# Changing a nanobody against a bacterial nucleotidyl transferase domain protein

The target is a bacterial polymerase nucleotidyl transferase domain-containing protein.

Target sequence: MDKAKIETILKELKERLTEIYGEDLIEIVLYGSYARGEASEDSDIDIFVLLKKVKNPFKERQKFAQIVWELSLKNDIVISALPVEYEQFQNKSLPIFCQAREEGVMI

Starting nanobody, numbered sequentially along the chain: QVQLQESGGGLVQPGGSLRLSCAASGSISDYNTMGWYRQPPGKQREWVATIIRGDITIYADSVKGRFAISRDNAKNTVYLQMNDLKPEDTAVYYCNARDFFDQSWGQGTQVTVSS

Structure prediction before any mutation:
């Protein structure tokens, strides 16, 4: 998938998430193979949804599950979107967060 | 495409401070992110710090607590305040502007930390 198509999809995702979250949405971070420019046709589009607060990640994911499913189906792709509290993203030394901070594309 | 020019590099003793500036030829408020990267001698370029719209900042673990990135939209300038400098901080420092996948890089400024 070329970069222009990914950009279009992710801008639409950010618009839809902004309708749900307003100011609680800090940023959307593209990570993984697409952020590194190593993606193949079968690669997932890996996203962190950075929010001010996340009490229950499972319940939080449910708030936007339909949007993610619709965009994935419409574009014949897989979007993997995970809610993450911004403070944890910035402060935790988990390898995936460290990689996303360094390599990630902010939307 | 914005043009970026770094300044403020130099020779400093360990424990010292420097402030790097990155002047942009256009409005930096239009970019999602501005950042600083560095290339140590004989090593690959590595990420240092990022500033996002709304002045949200993130840092590499190696500089967290010692470096501070900031910007002045009126002056179209991004800064990197570097405190408690160590020999490991020796590198050419590059400014970066990013709008999604589109990146602009400066020419770099040398920072040397030696006793």
């Amino acid at each position: 998938m070329d970069k222009a198509k990914i950009e279009t999809i992710l801008k639409e995702l950010k618009e839809r998430l902004t309708e749900i979250y307003g100011e609680d949405l800090i940023e959307i971070v593209l990570y993984g193979s697409y952020a590194r420019g190593e993606a193949s046709e079968d690669s997932d589009i890996d996203i962190f949804v950075l929010l001010k607060k996340v009490k229950n990640p499972f319940k939080e994911r449910q708030k936007f599950a339909q949007i993610v499913w619709e965009l994935s189906l419409k574009n014949d792709i897989v979007i993997s979107a995970l809610p993450v509290e911004y403070e944890q993203f910035q402060n935790k030394s988990l390898p995936i967060f460290c990689q996303a901070r360094e390599e990630g594309v902010m939307i | 495409q914005v043009q970026l020019q770094e300044s403020g590099g130099g020779l400093v003793q360990p424990g010292g401070s420097l402030r790097l500036s990155c002047a942009a030829s256009g409005s930096i408020s239009d970019y999602n992110t501005m950042g600083w990267y560095r290339q140590p001698p004989g090593k690959q370029r590595e990420w240092v710090a990022t500033i996002i719209r709304g002045d949200i900042t993130i840092y590499a673990d190696s500089v967290k607590g010692r470096f501070a990135i900031s910007r002045d939209n009126a002056k179209n300038t991004v800064y990197l305040q570097m405190n408690d400098l160590k020999p490991e901080d020796t590198a050419v420092y590059y400014c970066n502007a990013r709008d999604f996948f589109d990146q602009s890089w400066g020419q770099g400024t040398q920072v040397t930390v030696s006793s």

All structures and effects on binding here are computed, and none has been tested experimentally.

## I56W and F101V

What happens with I56W in the binder's CDR2 and F101V in CDR3?

Result: Predicted affinity decreases sharply, and no reliable pose emerges. Originally, I56 rests on target I26 and Y86, while F101 covers target K3, I6, L30 and V105. Tryptophan may crowd the first patch, or valine may underfill the second.

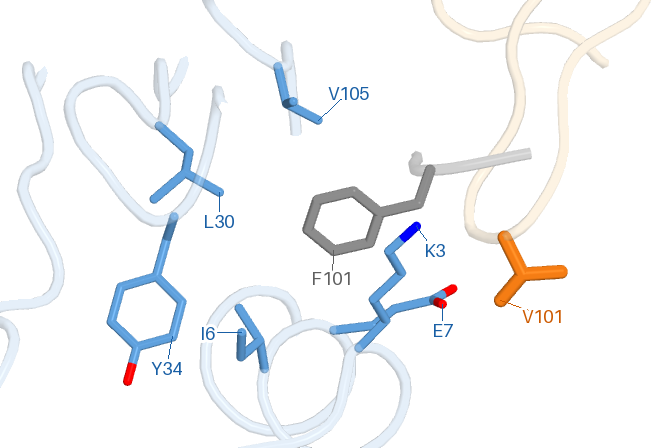
F101V overlaid on the earlier pose near target K3, I6, L30 and V105, with the old side chain gray, the new one orange and target residues blue. Only one of the repeated predictions is pictured each time, with dashes for its possible hydrogen bonds; the discussion ignores those that don't recur across predictions.

## N32Y and I58F

How do two aromatics fare, N32Y in CDR1 and I58F in CDR2?

Result: The variant underperforms in silico. Y32 loses asparagine's hydrogen bond to the target's M106 backbone. F58 extends beyond target R101 to F89, Q90 and M106, but binder T57 and K64 lose hydrogen bonds and D61 loses its salt bridge to R101. The ring may displace its neighbors.

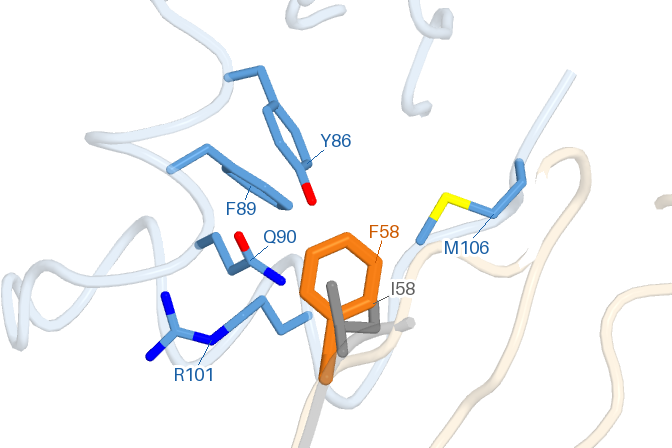
I58F beside target F89, Q90, R101 and M106.

## T33S

Does removing a methyl group from CDR1 with T33S matter?

Result: Predicted affinity increases, making this the running best. Serine touches target M106 as threonine did. Binder N32 now also packs against M106, and Y59 gains a backbone hydrogen bond to target Q90. The smaller residue may let the loops settle closer.

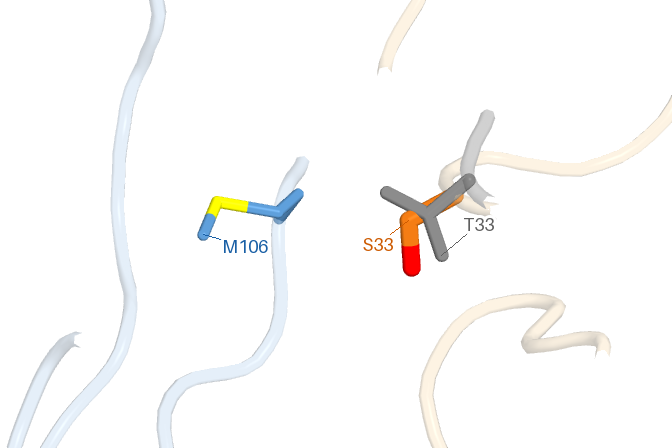
T33S beside target M106.

## I58L and Y59R

What do the neighboring CDR2 changes I58L and Y59R do?

Result: The pair outperforms in silico and joins S33 in the running best. L58 keeps isoleucine's contacts with target Q90 and R101 and adds F89, suggesting a better hydrophobic fit. R59 only grazes Q90 and R101. Binder residues 59 and 64 lose their hydrogen bonds to Q90, while T57 gains one. Neither change can be credited alone.

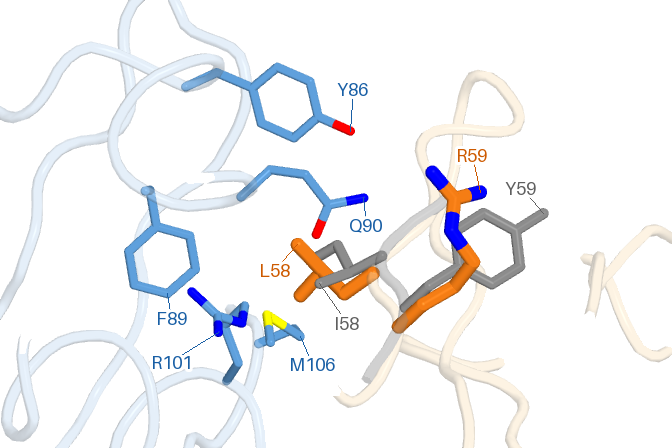
I58L and Y59R near target F89, Q90 and R101.

## R53Y and F100M

What follows from R53Y in CDR2 together with F100M in CDR3?

Result: The combination is predicted to be very harmful, and its placement is uncertain. Tyrosine removes a positive charge that lay near target K14. Flexible methionine, however, replaces a ring that packed against target E7, K11 and I107, which may be the greater cost.

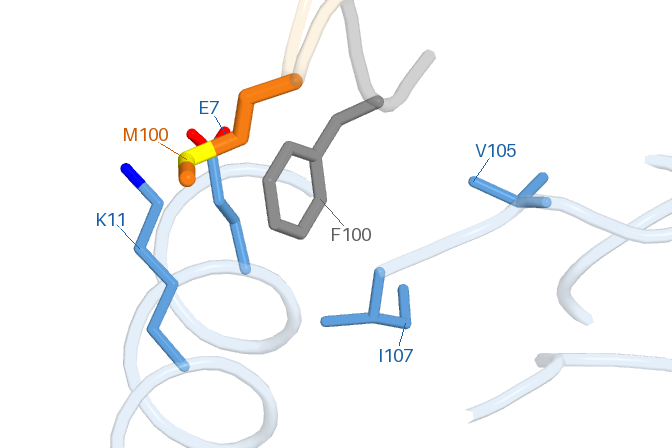
F100M overlaid on the earlier pose near target E7, K11 and I107.

## I56Y and L58I

How does CDR2 respond to I56Y and L58I?

Result: Predicted affinity falls steeply, with no dependable pose. Binder I56 lay against target I26 and Y86, and L58 against F89, Q90 and R101. Since earlier designs dock with I58, suspicion falls on Y56. As with tryptophan, an aromatic may be too bulky there.

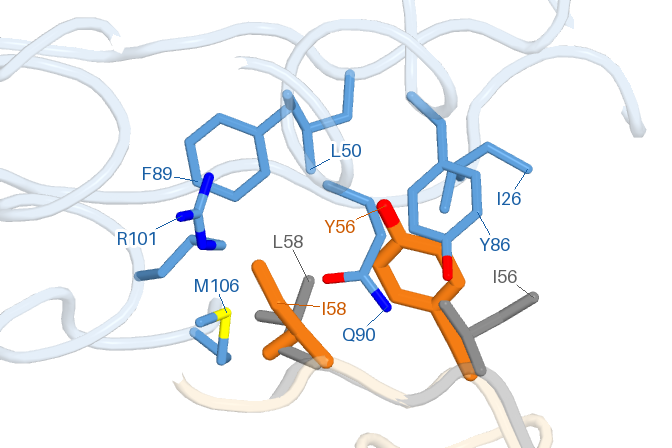
I56Y and L58I overlaid on the earlier pose near target I26, Y86, F89 and R101.

## L58D and F101L

What comes of L58D in CDR2 alongside F101L in CDR3?

Result: The variant underperforms by a wide margin in silico. D58 forms a salt bridge with target R101 but gives up F89. L101 retains only target K3, losing I6, L30 and V105, while binder F100 picks up I6 and L10. Binder I56 also leaves target I26. The new charge pair apparently cannot repay the lost hydrophobic packing.

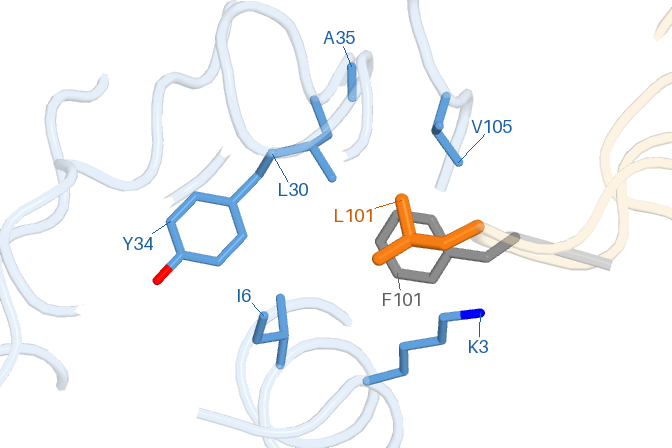
F101L near target K3, I6, L30 and V105.

## F100A and F101G

What is the effect of trimming both CDR3 rings with F100A and F101G?

Result: Predicted affinity decreases greatly, and the nanobody docks differently. A100 just brushes target M106 and I107, and G101 makes a backbone hydrogen bond with M106. The broad coverage from target K3 to K11 disappears, suggesting that the rings anchor the original pose.

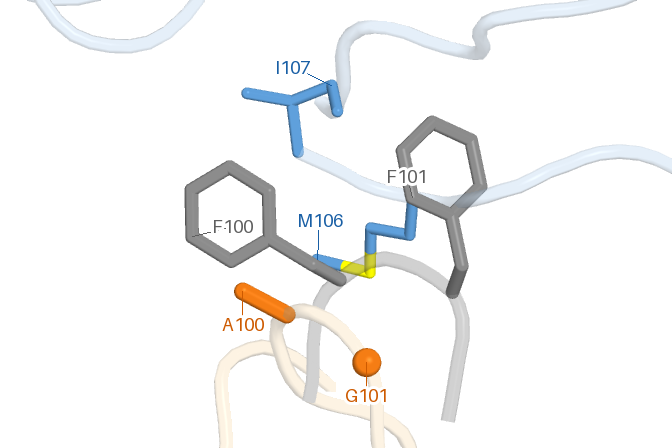
F100A and F101G near target M106 and I107, with the old binder overlaid on the variant's pose.

## N32R and R53M

What if N32R adds an arginine to CDR1 while R53M removes one from CDR2?

Result: The exchange is predicted to be harmful. M53 makes no lasting contact, and R32 takes over the position near target K14, so the likely repulsion merely moves. R32 packs against target M106 and I107 and keeps asparagine's hydrogen bond to the I107 backbone, but loses the one to M106.

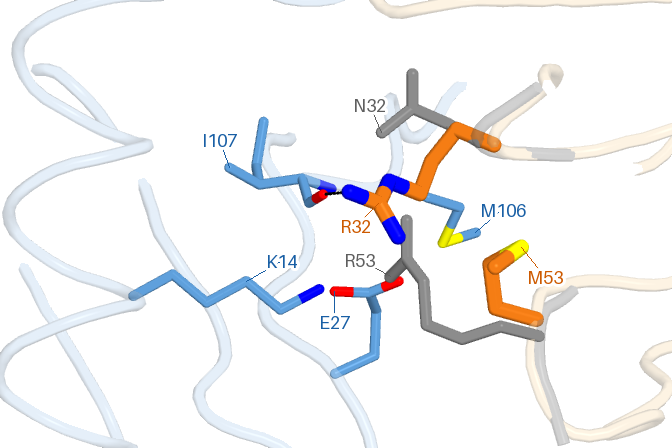
N32R and R53M near target K14, M106 and I107.

## T57S and L58F

How do T57S and L58F fare together in CDR2?

Result: Predicted affinity decreases. S57 keeps threonine's backbone hydrogen bond to target Q90 but loses the one to Y86. F58 adds target M106 to leucine's contacts. Both F58 variants lose that Y86 bond, hinting that the ring shifts the adjacent backbone, though neither tests it alone.

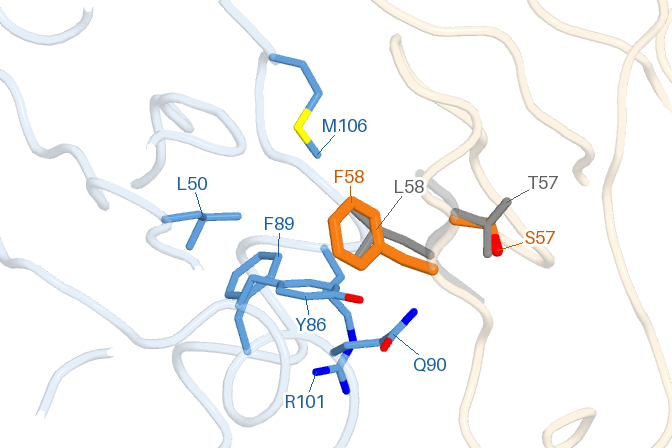
T57S and L58F near target Y86, F89, Q90 and M106.

## N32D

What does swapping an amide for an acid with N32D do in CDR1?

Result: This single change is predicted to be severely harmful, leaving no trustworthy pose. N32 was hydrogen-bonded to the backbone of target M106 and I107. Aspartate is nearly the same shape, but its charged side chain cannot donate a hydrogen bond, which plausibly explains the loss.

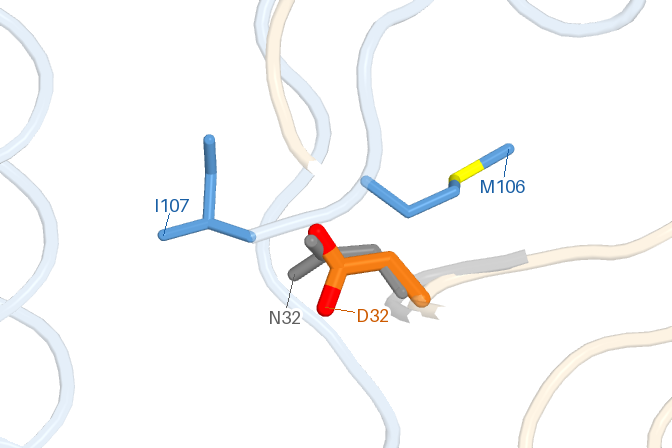
N32D beside target M106 and I107.

## I52E and R53E

How does CDR2 take the two glutamates of I52E and R53E?

Result: The variant heavily underperforms in silico, and the model cannot place it with confidence. E53 could in principle complement target K14, which R53 lay near. But I52 packed against target E27 and M106, so glutamate there probably faces a like charge and a hydrophobic surface.

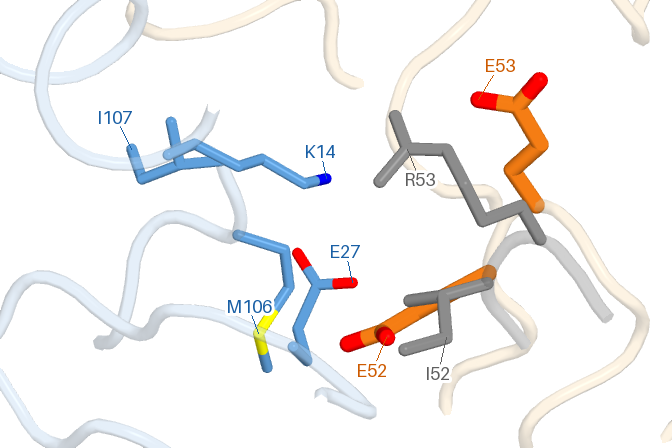
I52E and R53E near target K14, E27 and M106.

## R59Y and F100I

What happens when R59Y restores the CDR2 tyrosine and F100I alters CDR3?

Result: Predicted affinity goes down. Y59, like arginine, hardly engages the target. I100 keeps the ring's contacts with target E7, K11 and I107 and adds V105, while binder I56 loses target I26. The branched side chain may seat the binder differently, but the contacts offer no clear explanation.

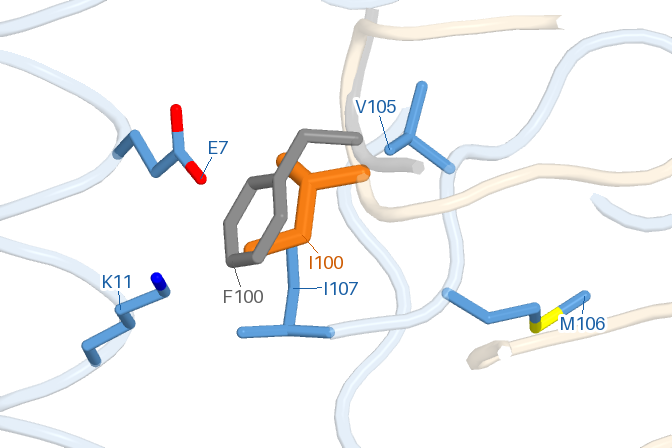
F100I near target E7, K11, V105 and I107.

## N32D and F101N

How does N32D in CDR1 behave when paired with F101N in CDR3?

Result: The pair is predicted to be strongly harmful. D32 touches target M106 without asparagine's hydrogen bonds. N101 bonds to target E7 but abandons K3, I6, L30 and V105, and binder F100 shifts from K11 toward K3 and V105. Because N32D is already very costly alone, the share due to F101N is unclear.

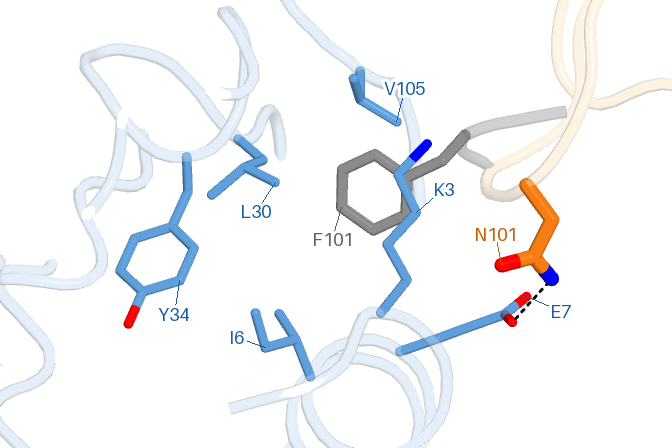
F101N near target K3, I6, E7, L30 and V105.

## R53K

Does it matter which basic residue CDR2 carries, as in R53K?

Result: The change is predicted to be harmless but brings no clear gain, so R53 stays. Arginine sat near the like charge of target K14, whereas lysine has no persistent target contact. That proximity seems to cost little.

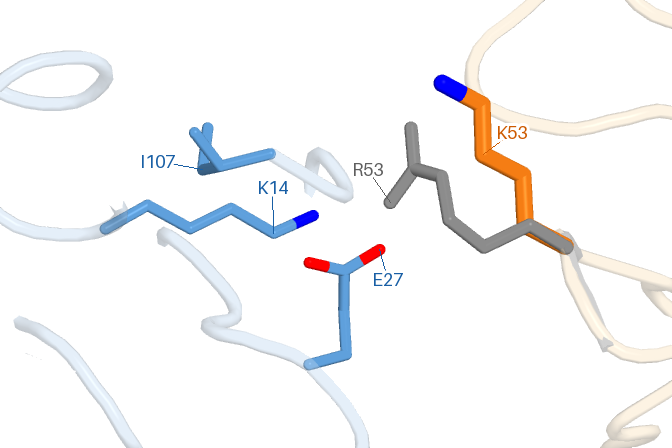
R53K near target K14, E27 and I107.

## S33L and R59I

What do the hydrophobic changes S33L in CDR1 and R59I in CDR2 bring?

Result: Predicted affinity drops markedly, and no convincing pose is found. In the running best, S33 only skims target M106, and R59 skims Q90 and R101. Given that serine outperforms threonine at 33, leucine may be too large, although I59 could also contribute.

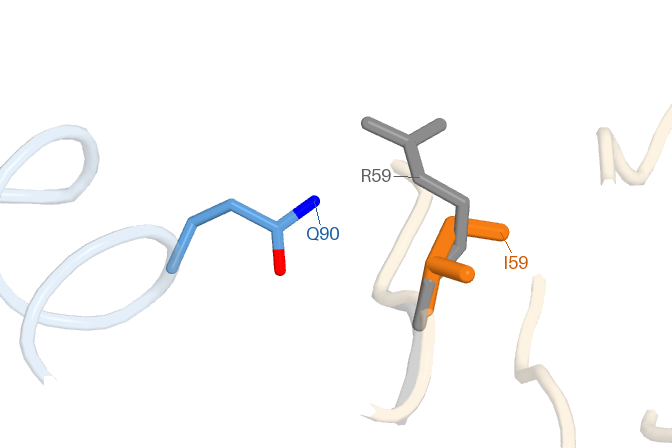
R59I overlaid on the earlier pose beside target Q90.

## I52N and R59D

What do the polar changes I52N and R59D bring to CDR2?

Result: The variant outperforms in silico and becomes the running best. N52 still packs against target M106 and now hydrogen-bonds to E27, where isoleucine could only touch it. D59 makes backbone hydrogen bonds to target Q90 and R101, plus a further bond to Q90, and its charge probably suits R101 better than arginine's.

Binder K64 regains its bond to Q90 and L58 reaches M106, while contacts lapse between binder N32 and M106, T57 and Q90, and F101 and V105. Either change, or both, could drive the gain.

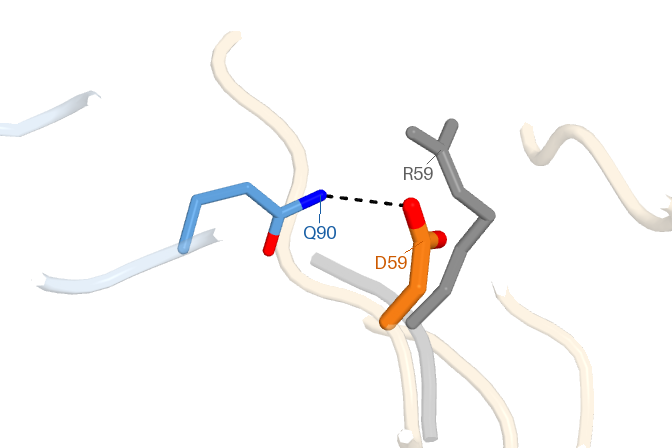
R59D beside target Q90.

## N52D and D59W

What is the effect of N52D and D59W, both in CDR2?

Result: The pair is predicted to be harmful. D52 stays against target M106 but replaces the hydrogen bond to E27 with a likely repulsion. W59 packs against target Q90 and keeps the backbone bond to it, but loses aspartate's other hydrogen bonds. Binder L58 and K64 also lose their hold on Q90.

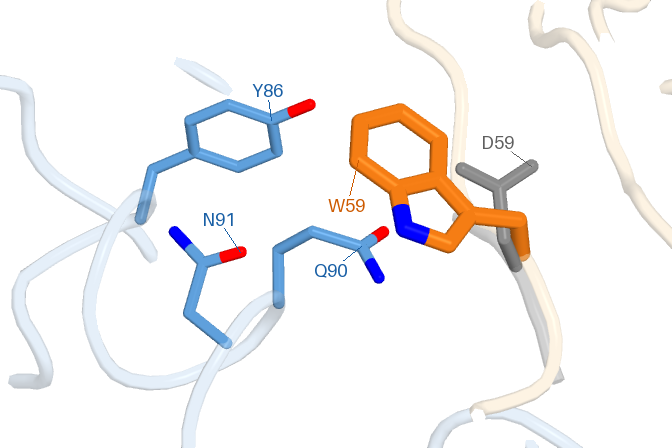
D59W near target Y86, Q90 and N91.

## The best design

The best design carries T33S, I52N, I58L and Y59D relative to the start. It far outperforms the starting nanobody in silico, and its interface is modeled with confidence.

Final sequence: QVQLQESGGGLVQPGGSLRLSCAASGSISDYNSMGWYRQPPGKQREWVATINRGDITLDADSVKGRFAISRDNAKNTVYLQMNDLKPEDTAVYYCNARDFFDQSWGQGTQVTVSS

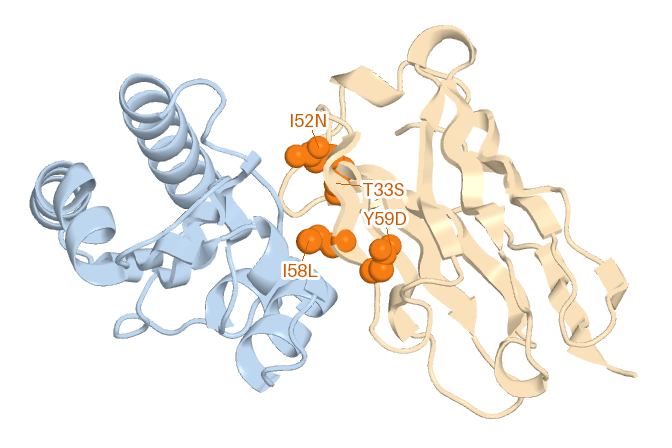
The final complex, with the target pale blue, the binder pale orange and side chains that differ from the start as orange spheres.

## What this target wants from a binder

The predictions favor two hydrophobic anchors. In CDR3, F100 covers target E7, K11 and I107, and F101 covers K3, I6 and L30. Every variant replacing either ring underperforms, though always with a second change present. In CDR2, medium-sized aliphatic residues are favored, with I56 on target I26 and Y86, and L58 among F89, Q90, R101 and M106.

Around these anchors, the models favor matched polar groups: N52 for target E27, the T57 backbone for Y86, and D59 for Q90 and R101. The framework contributes too, as W47 packs against target R101 and E102, D61 pairs with R101 and S93, and K64 bonds to Q90. In CDR1, small S33 is preferred, and N32 outperforms every variant replacing it, although it is not a prominent contact in the final model. Position 53 accepts arginine or lysine.

The predictions argue against aspartate at 32, the clearest liability tested alone. With less certainty, they also disfavor acids at 52 facing target E27, aromatics at 56, phenylalanine or aspartate at 58, bulk at 33, and smaller replacements for the CDR3 rings.